A leucine on a helix lined with alanines and edged by charged residues marks the site considered here, on an EthD domain-containing protein from Pseudomonadota. The binder is a 93-residue minibinder. All structures and outcomes below come from computational prediction, and no binding has been measured.

Target sequence: MLKMTMLVRRLPSLDHDEFDRYWREAHGPLVTRLALPLRIRRYVQTTVDAGDPVQDALRQARGTLAVDFDGLGELWWDSLDDYRAVRSTPEGLAAVAEVTADERRFVDLSRSCLWFGIERPMIG

Starting binder sequence: MSEELAEALSGFSPEEQSMIIKFLQTHYQKAKNGGASTAEEIEEAKEDITEYLVVLLEMFAEMNGLDASEYAEEIQELAEEIVEAFFEEYVYN

Predicted complex (target, then binder):
Amino acid sequence: MLKMTMLVRRLPSLDHDEFDRYWREAHGPLVTRLALPLRIRRYVQTTVDAGDPVQDALRQARGTLAVDFDGLGELWWDSLDDYRAVRSTPEGLAAVAEVTADERRFVDLSRSCLWFGIERPMIG
Amino acid sequence: MSEELAEALSGFSPEEQSMIIKFLQTHYQKAKNGGASTAEEIEEAKEDITEYLVVLLEMFAEMNGLDASEYAEEIQELAEEIVEAFFEEYVYN
């Protein structure tokens, strides 16, 4: 399967709770309703828990950088060909346009990034 | 389809014109089903629909080998023209 991961940073006009609520309650259901024309097989949102003291202690103990993003969006397609096929239909094009326009309402795209990957399951 | 809407769409292929009209009809119907009824609510829906159409036109530009970012003002103006003509024919009428 093809996986796309997006590291997401929120618009400067939103605080983290506003971003999380819009993502969970508006954008998520939109993507879910459009999953068929988008050919999305799985969609997962993971937000950063900035207030977790166990996480802070772990970061300090391991010496990693502080988190400076708001979440990860993860999407799966059967293949790159299925991803590309979305844009071959009017319904698919319309779905991409709607999701992309909605994304601009809460994501700072100029400060976010995305990549395609292939999962290597090690446990589970 | 009105003469104004047909003129606004004249630069697009017949397939693209059909997609744009269906797209606008779909999104307007969604706004009505979501409760848009007052003049203010209809204008808010019109602004939302314009934003959606801008992205669709950007995608058309990219599919035709153009860099959509270089045509941002032209795309915005064209989207506004198309949406205005659509509302004049199907919403305000």

The binder's second and third helices lie against the target, with Met19, Leu56, Met59 and Met63 gathered around that leucine, Leu93. Each design makes one substitution in the baseline, the best binder up to that point.

## Design 1: Met63Tyr

The takeaway for Met63Tyr is that predicted binding deteriorates. Met63, on the binder's third helix, rests against target Leu93, whereas the tyrosine only grazes target Arg87. Neighboring contacts are both gained and lost, and a new hydrogen bond from binder His27 to the backbone of target Ala94 apparently does not compensate.

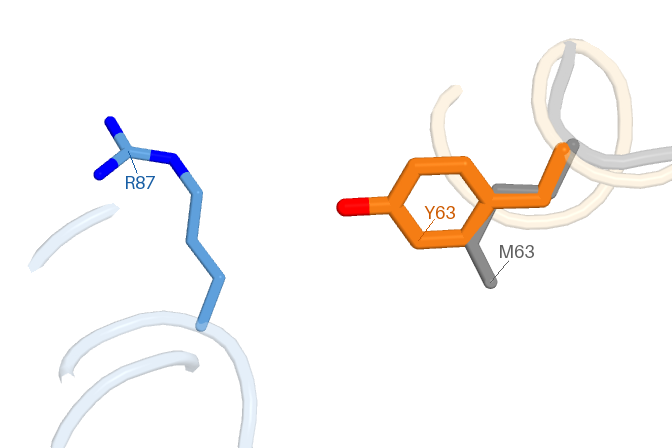
Met63Tyr near target Arg87, with the old side chain in gray, the new one in orange and target residues in blue. Only one of the repeated predictions is pictured each time, with dashes for its possible hydrogen bonds; a bond that most other predictions lack is treated as absent in the text.

## Design 2: Met63Glu

The Met63Glu binder is predicted to be much tighter than the baseline. The glutamate gives up target Leu93 and finds no lasting partner, but binder Met19, Lys22 and Phe23 gain contacts with target Thr89, Pro90 and Leu93, respectively. The benefit may be indirect, through better seating of the second helix. Met63Glu is carried forward.

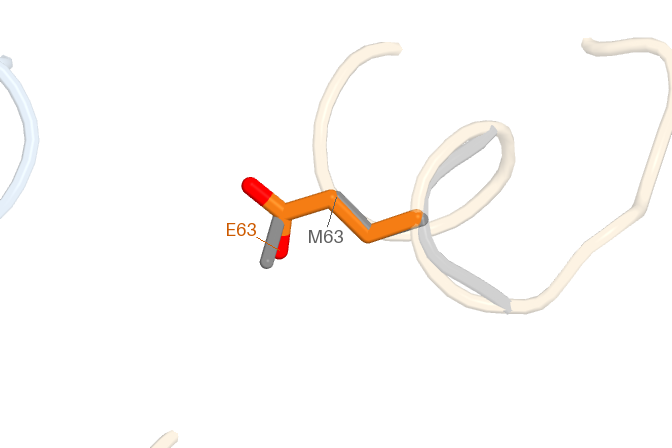
Met63Glu, with no target residue close enough to be drawn.

## Design 3: Met59Ile

Following Met59Ile, the modelled complex shows impaired binding. Both side chains reach target Leu93 from the third helix, but binder Met19 loses target Thr89 and Pro90, and binder Phe23 loses Leu93. A branched side chain may fit this cluster less comfortably than flexible methionine.

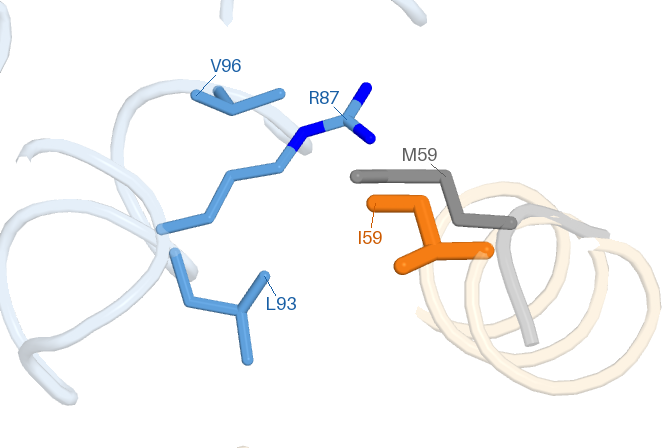
Met59Ile with target Arg87, Leu93 and Val96.

## Design 4: Met19Ala

With Met19Ala in place, predicted binding falls sharply. Met19, on the second helix, spans target Thr89, Pro90 and Leu93, while alanine reaches only Pro90. The binder shifts, its Phe23 leaves target Leu93 and Ala97, and its Lys30 approaches the like-charged target Arg33. The long side chain probably helps to anchor this end.

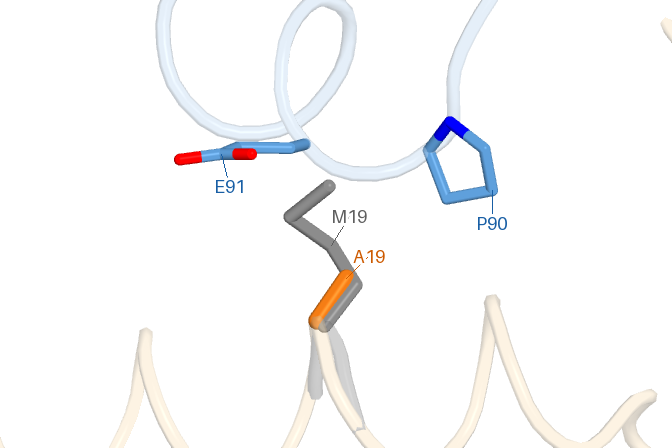
Met19Ala with target Pro90 and Glu91.

## Design 5: Phe23Leu

For Phe23Leu, the upshot is a severe deterioration in predicted binding. The ring on the second helix covers target Leu93, Ala94 and Ala97; with leucine, no reliable binding arrangement emerges. Alanines leave a shallow surface that a broad ring plausibly fills better than a smaller aliphatic group.

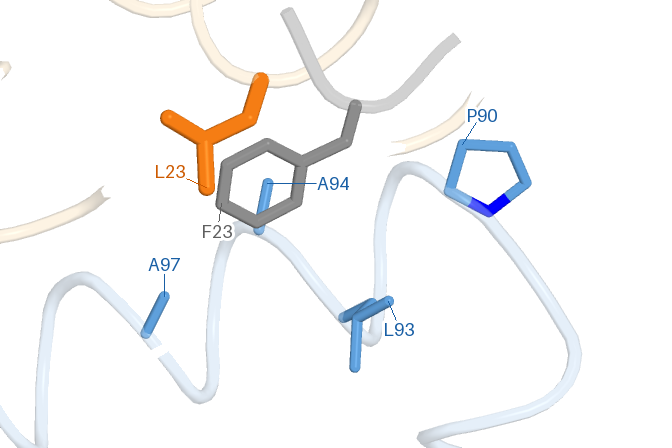
Phe23Leu with target Pro90, Leu93, Ala94 and Ala97.

## Design 6: Leu56Tyr

Leu56Tyr yields a binder expected to be far looser than the baseline. Tyrosine keeps the third helix's contact with target Leu93, but binder Met19 loses Thr89 and Leu93, and binder Glu51 loses target Ala101. The larger ring may crowd its neighbors.

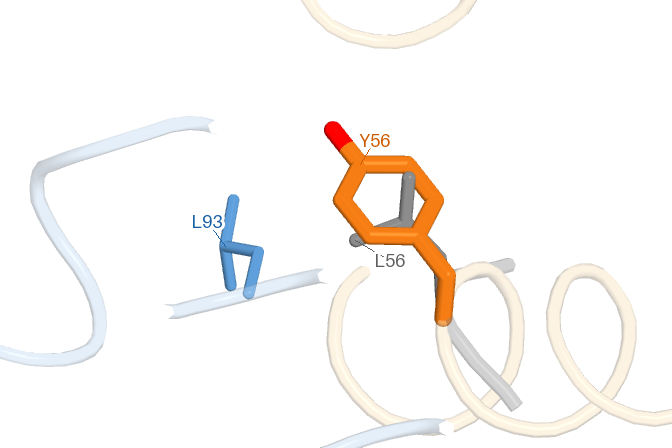
Leu56Tyr with target Leu93.

## Design 7: Met59Phe

After Met59Phe, the complex shows greatly impaired binding in the prediction. Phenylalanine still meets target Leu93, and binder Lys22 gains a salt bridge to target Glu91, but binder Met19 detaches from Thr89, Pro90 and Leu93. As with isoleucine, a hydrophobic replacement seems to disturb the surrounding fit.

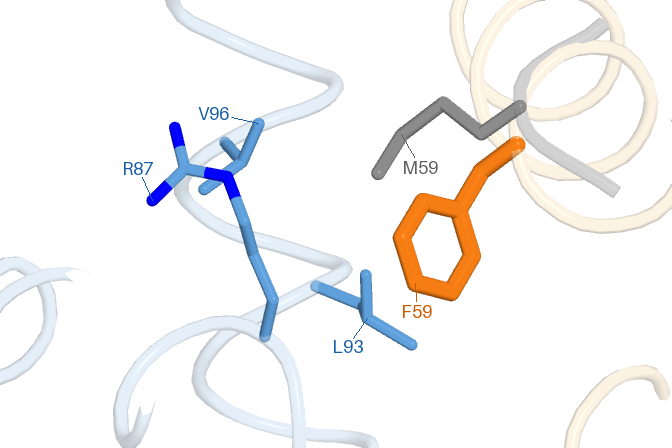
Met59Phe with target Arg87, Leu93 and Val96.

## Design 8: Lys30His

With Lys30His, computed binding falls. Lys30, on the second helix, forms a salt bridge with target Glu98. Histidine instead lies against target Arg33 and hydrogen-bonds to it, while binder Met19 and Glu51 lose some packing. A mostly neutral ring appears to be a poor exchange for the charge pair.

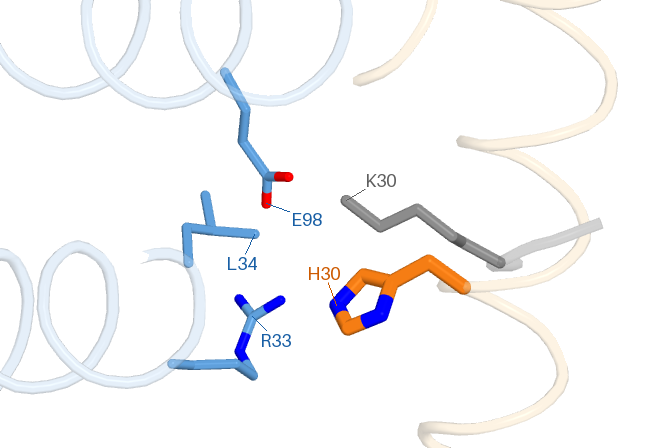
Lys30His with target Arg33, Leu34 and Glu98.

## Design 9: Lys22Tyr

The result for Lys22Tyr is that predicted binding worsens. Lysine on the second helix touches target Pro90, and tyrosine extends the contact to Glu91. However, binder Met19 loses target Thr89 and Pro90, and binder Phe23 loses Leu93. The ring may win its contact at their expense, and it removes a positive charge near an acidic residue.

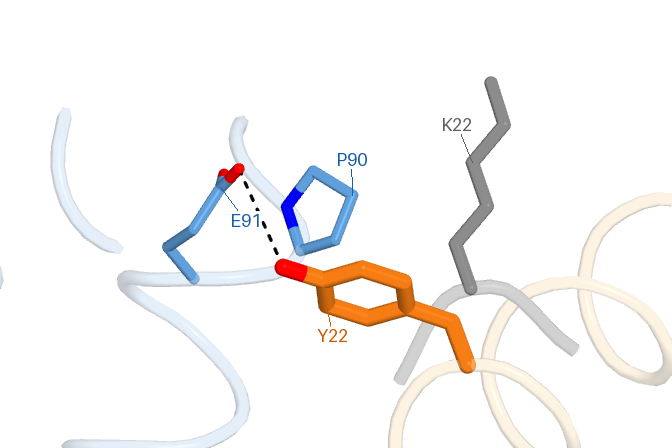
Lys22Tyr with target Pro90 and Glu91.

## Design 10: Met19Gly

The Met19Gly binder is modelled as looser than the baseline. Glycine retains none of methionine's hold on target Thr89, Pro90 and Leu93, and binder Thr26 and Glu51 lose target Ala94 and Ala101, respectively. Lost packing is again the likely cause, although the contacts do not establish why glycine costs less than alanine.

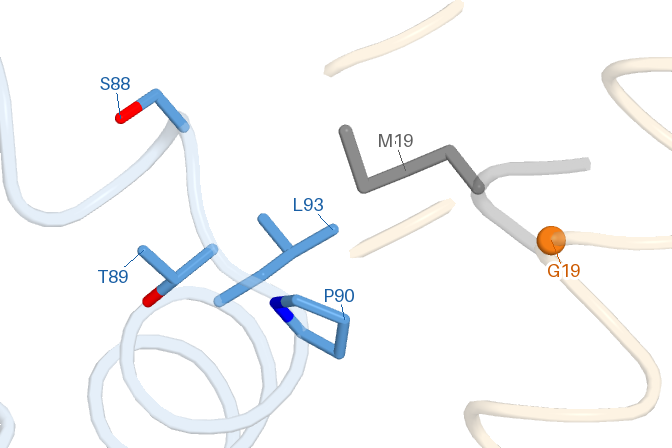
Met19Gly with target Ser88, Thr89, Pro90 and Leu93.

## Design 11: Thr26Ser

Following Thr26Ser, predicted binding is strongly impaired. Threonine on the second helix sits against target Glu91 and Ala94, whereas serine makes no persistent contact. Binder Met19, Lys22 and Phe23 also lose packing. Serine keeps the hydroxyl but lacks the methyl group, which suggests that nonpolar bulk matters here.

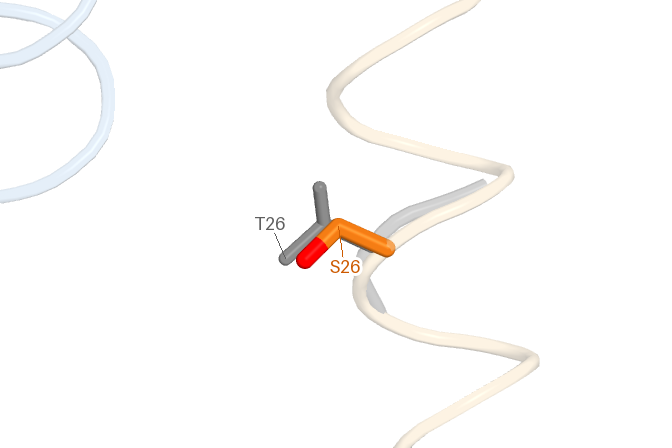
Thr26Ser, with no target residue near enough to appear.

## Design 12: Leu56Asp

With Leu56Asp in place, expected binding drops steeply. Leucine's contact with target Leu93 gives way to a complex that cannot be modelled with confidence. Burying a carboxylate among hydrophobic residues is probably costly. Together with the tyrosine result, this points to a need for a medium-sized nonpolar side chain.

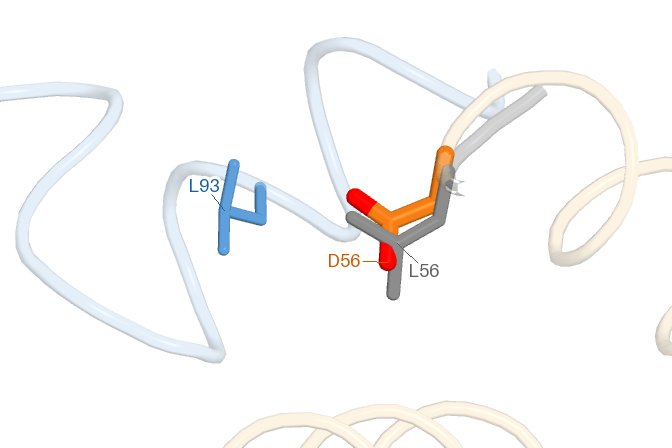
Leu56Asp with target Leu93.

## Design 13: Val55Ser

The takeaway for Val55Ser is a large decline in predicted binding. Valine on the third helix nestles against target Ala97 and Thr100, and the serine variant has no dependable placement on the target. A small polar side chain presumably leaves the methyl groups of this patch poorly covered.

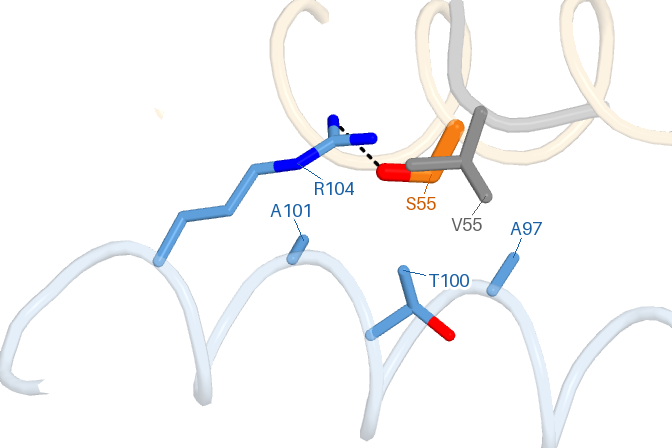
Val55Ser with target Ala97, Thr100, Ala101 and Arg104.

## Design 14: Glu58Ser

Glu58Ser is predicted to leave the binder much looser than the baseline. Glutamate on the third helix pairs with target Arg104, but serine, short and uncharged, makes no stable contact. No other contact changes, so the lost salt bridge is the likeliest explanation.

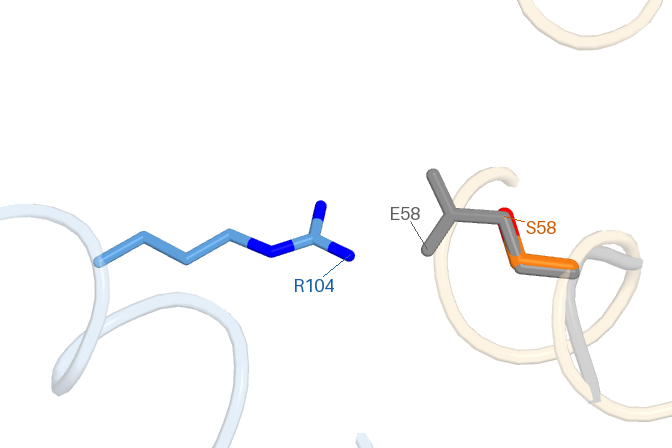
Glu58Ser with target Arg104.

## Design 15: Lys30Asp

After Lys30Asp, the modelled complex shows severely impaired binding. The salt bridge to target Glu98 disappears, aspartate merely brushes target Arg33, and binder Met19, Thr26 and Glu51 lose packing. Reversing the charge near Glu98 may explain why the penalty exceeds that of histidine.

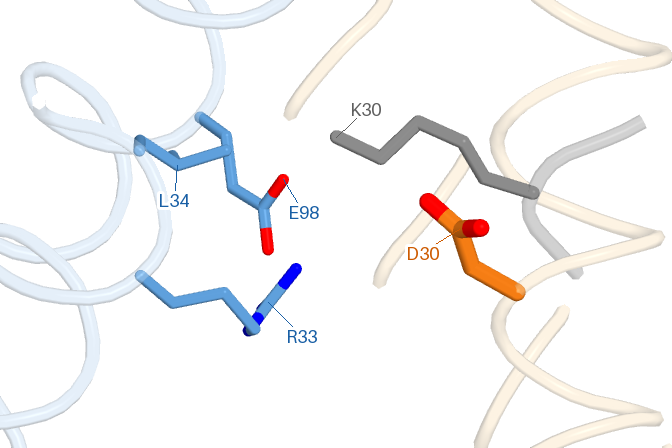
Lys30Asp with target Arg33, Leu34 and Glu98.

## Design 16: Glu62Asn

With Glu62Asn in place, predicted binding rises. Neither side chain at this third-helix position holds a contact with the target, and the rest of the interface is unchanged, so contacts do not explain the gain. Removing a negative charge beside binder Glu63 and Glu58 might ease local repulsion. Glu62Asn joins Met63Glu in the baseline.

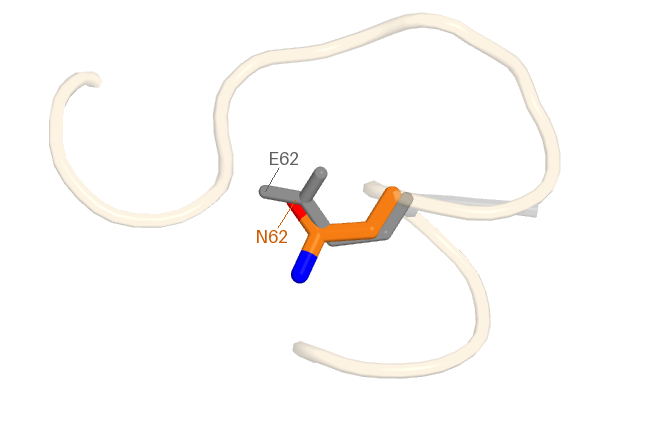
Glu62Asn, with no target residue within drawing range.

## Design 17: Met19Ile

For Met19Ile, the upshot is that computed binding deteriorates greatly. Isoleucine only skims target Leu93, where methionine also reaches Thr89 and Pro90. Binder Thr26 loses target Glu91 and Ala94, and gains elsewhere, including a salt bridge from binder Asp48 to target Arg105, do not offset the losses. Position 19 seems to need reach as well as hydrophobicity.

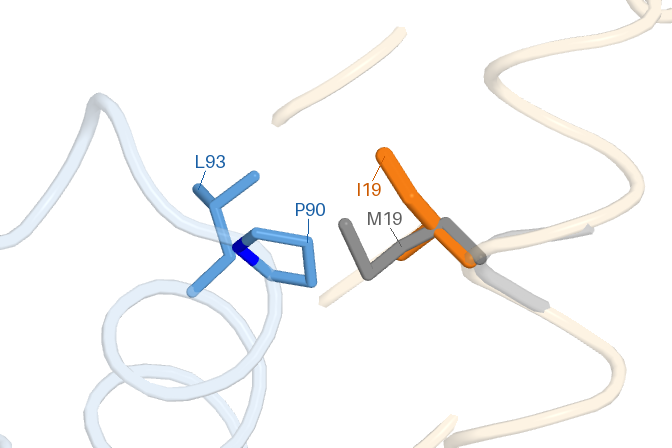
Met19Ile with target Pro90 and Leu93.

## Design 18: Glu51Asp

The Glu51Asp binder is expected to be looser than the baseline. Aspartate keeps the third helix's salt bridge to target Arg105, which binder Asp48 also engages, but it loses glutamate's contact with target Ala101. Binder Met19 releases its partners as well. The extra methylene of glutamate may allow charge pairing and packing together.

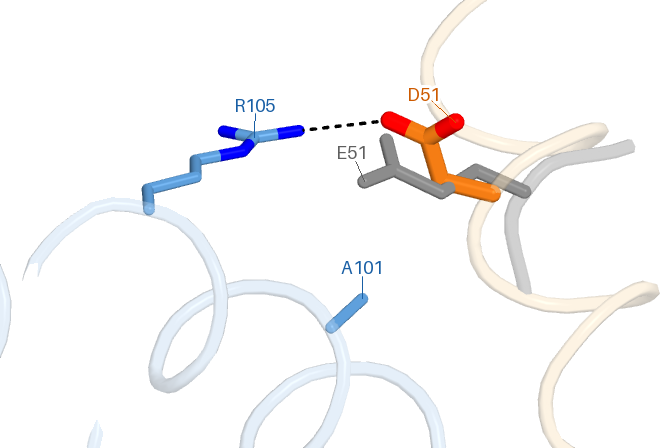
Glu51Asp with target Ala101 and Arg105.

## Design 19: Thr26Val

Following Thr26Val, the complex shows improved predicted binding. Valine keeps threonine's contacts with target Glu91 and Ala94 and adds Pro90, although binder Val55 loses target Ala101. Exchanging the hydroxyl for a methyl preserves the branched shape and, consistent with the serine result, suggests a preference for nonpolar packing. Thr26Val is carried forward.

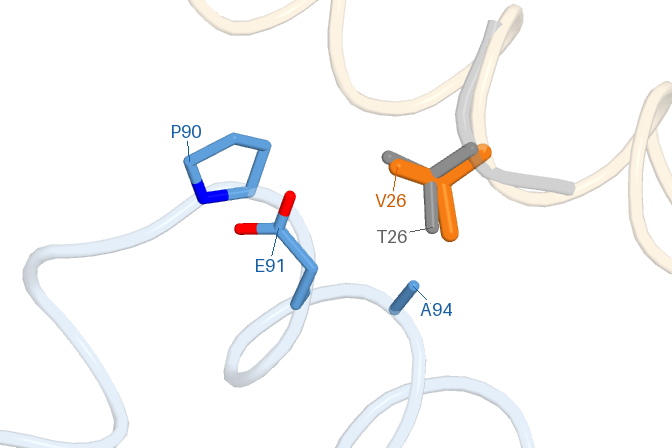
Thr26Val with target Pro90, Glu91 and Ala94.

## The final design and the target's preferences

The best design combines Thr26Val, Glu62Asn and Met63Glu. It is predicted to bind far better than the starting binder, with a confidently modelled interface.

Final binder sequence: MSEELAEALSGFSPEEQSMIIKFLQVHYQKAKNGGASTAEEIEEAKEDITEYLVVLLEMFANENGLDASEYAEEIQELAEEIVEAFFEEYVYN

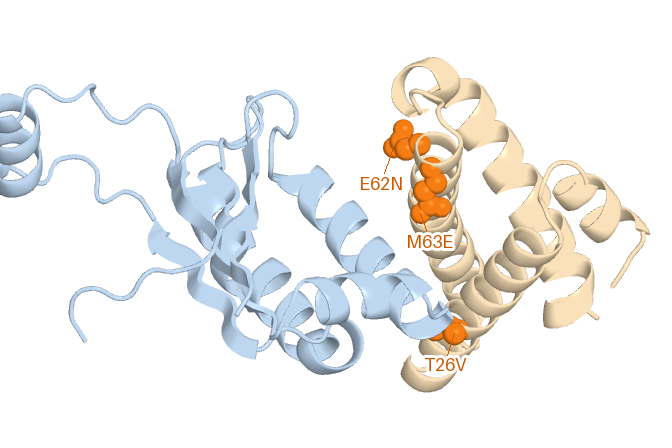
The final complex, with the target in pale blue, the binder in pale orange and side chains that differ from the start as orange spheres.

The predictions favor a closely fitted hydrophobic center around target Pro90, Leu93, Ala94 and Ala97. On the binder, this means long, flexible methionines at 19 and 59, phenylalanine at 23, leucine at 56 and valines at 26 and 55. Binder Tyr52 also covers target Ala97, Glu98 and Ala101, but is untested.

Around that center, the predictions favor long, complementary charges: binder Lys30 for target Glu98, Glu51 for Arg105 and Glu58 for Arg104. Lysine is preferred to tyrosine at binder position 22, while Asn62 and Glu63 help without any lasting target contact.

The changes to avoid, on these predictions, are shortening or branching the methionines at 19 and 59, shrinking Phe23, placing rings at 56, 59 or 63, putting small polar residues in the center, and shortening, neutralizing or reversing the salt-bridging side chains. A new contact at the substituted position is no assurance of improvement, especially when binder Met19 loses its hold on the target.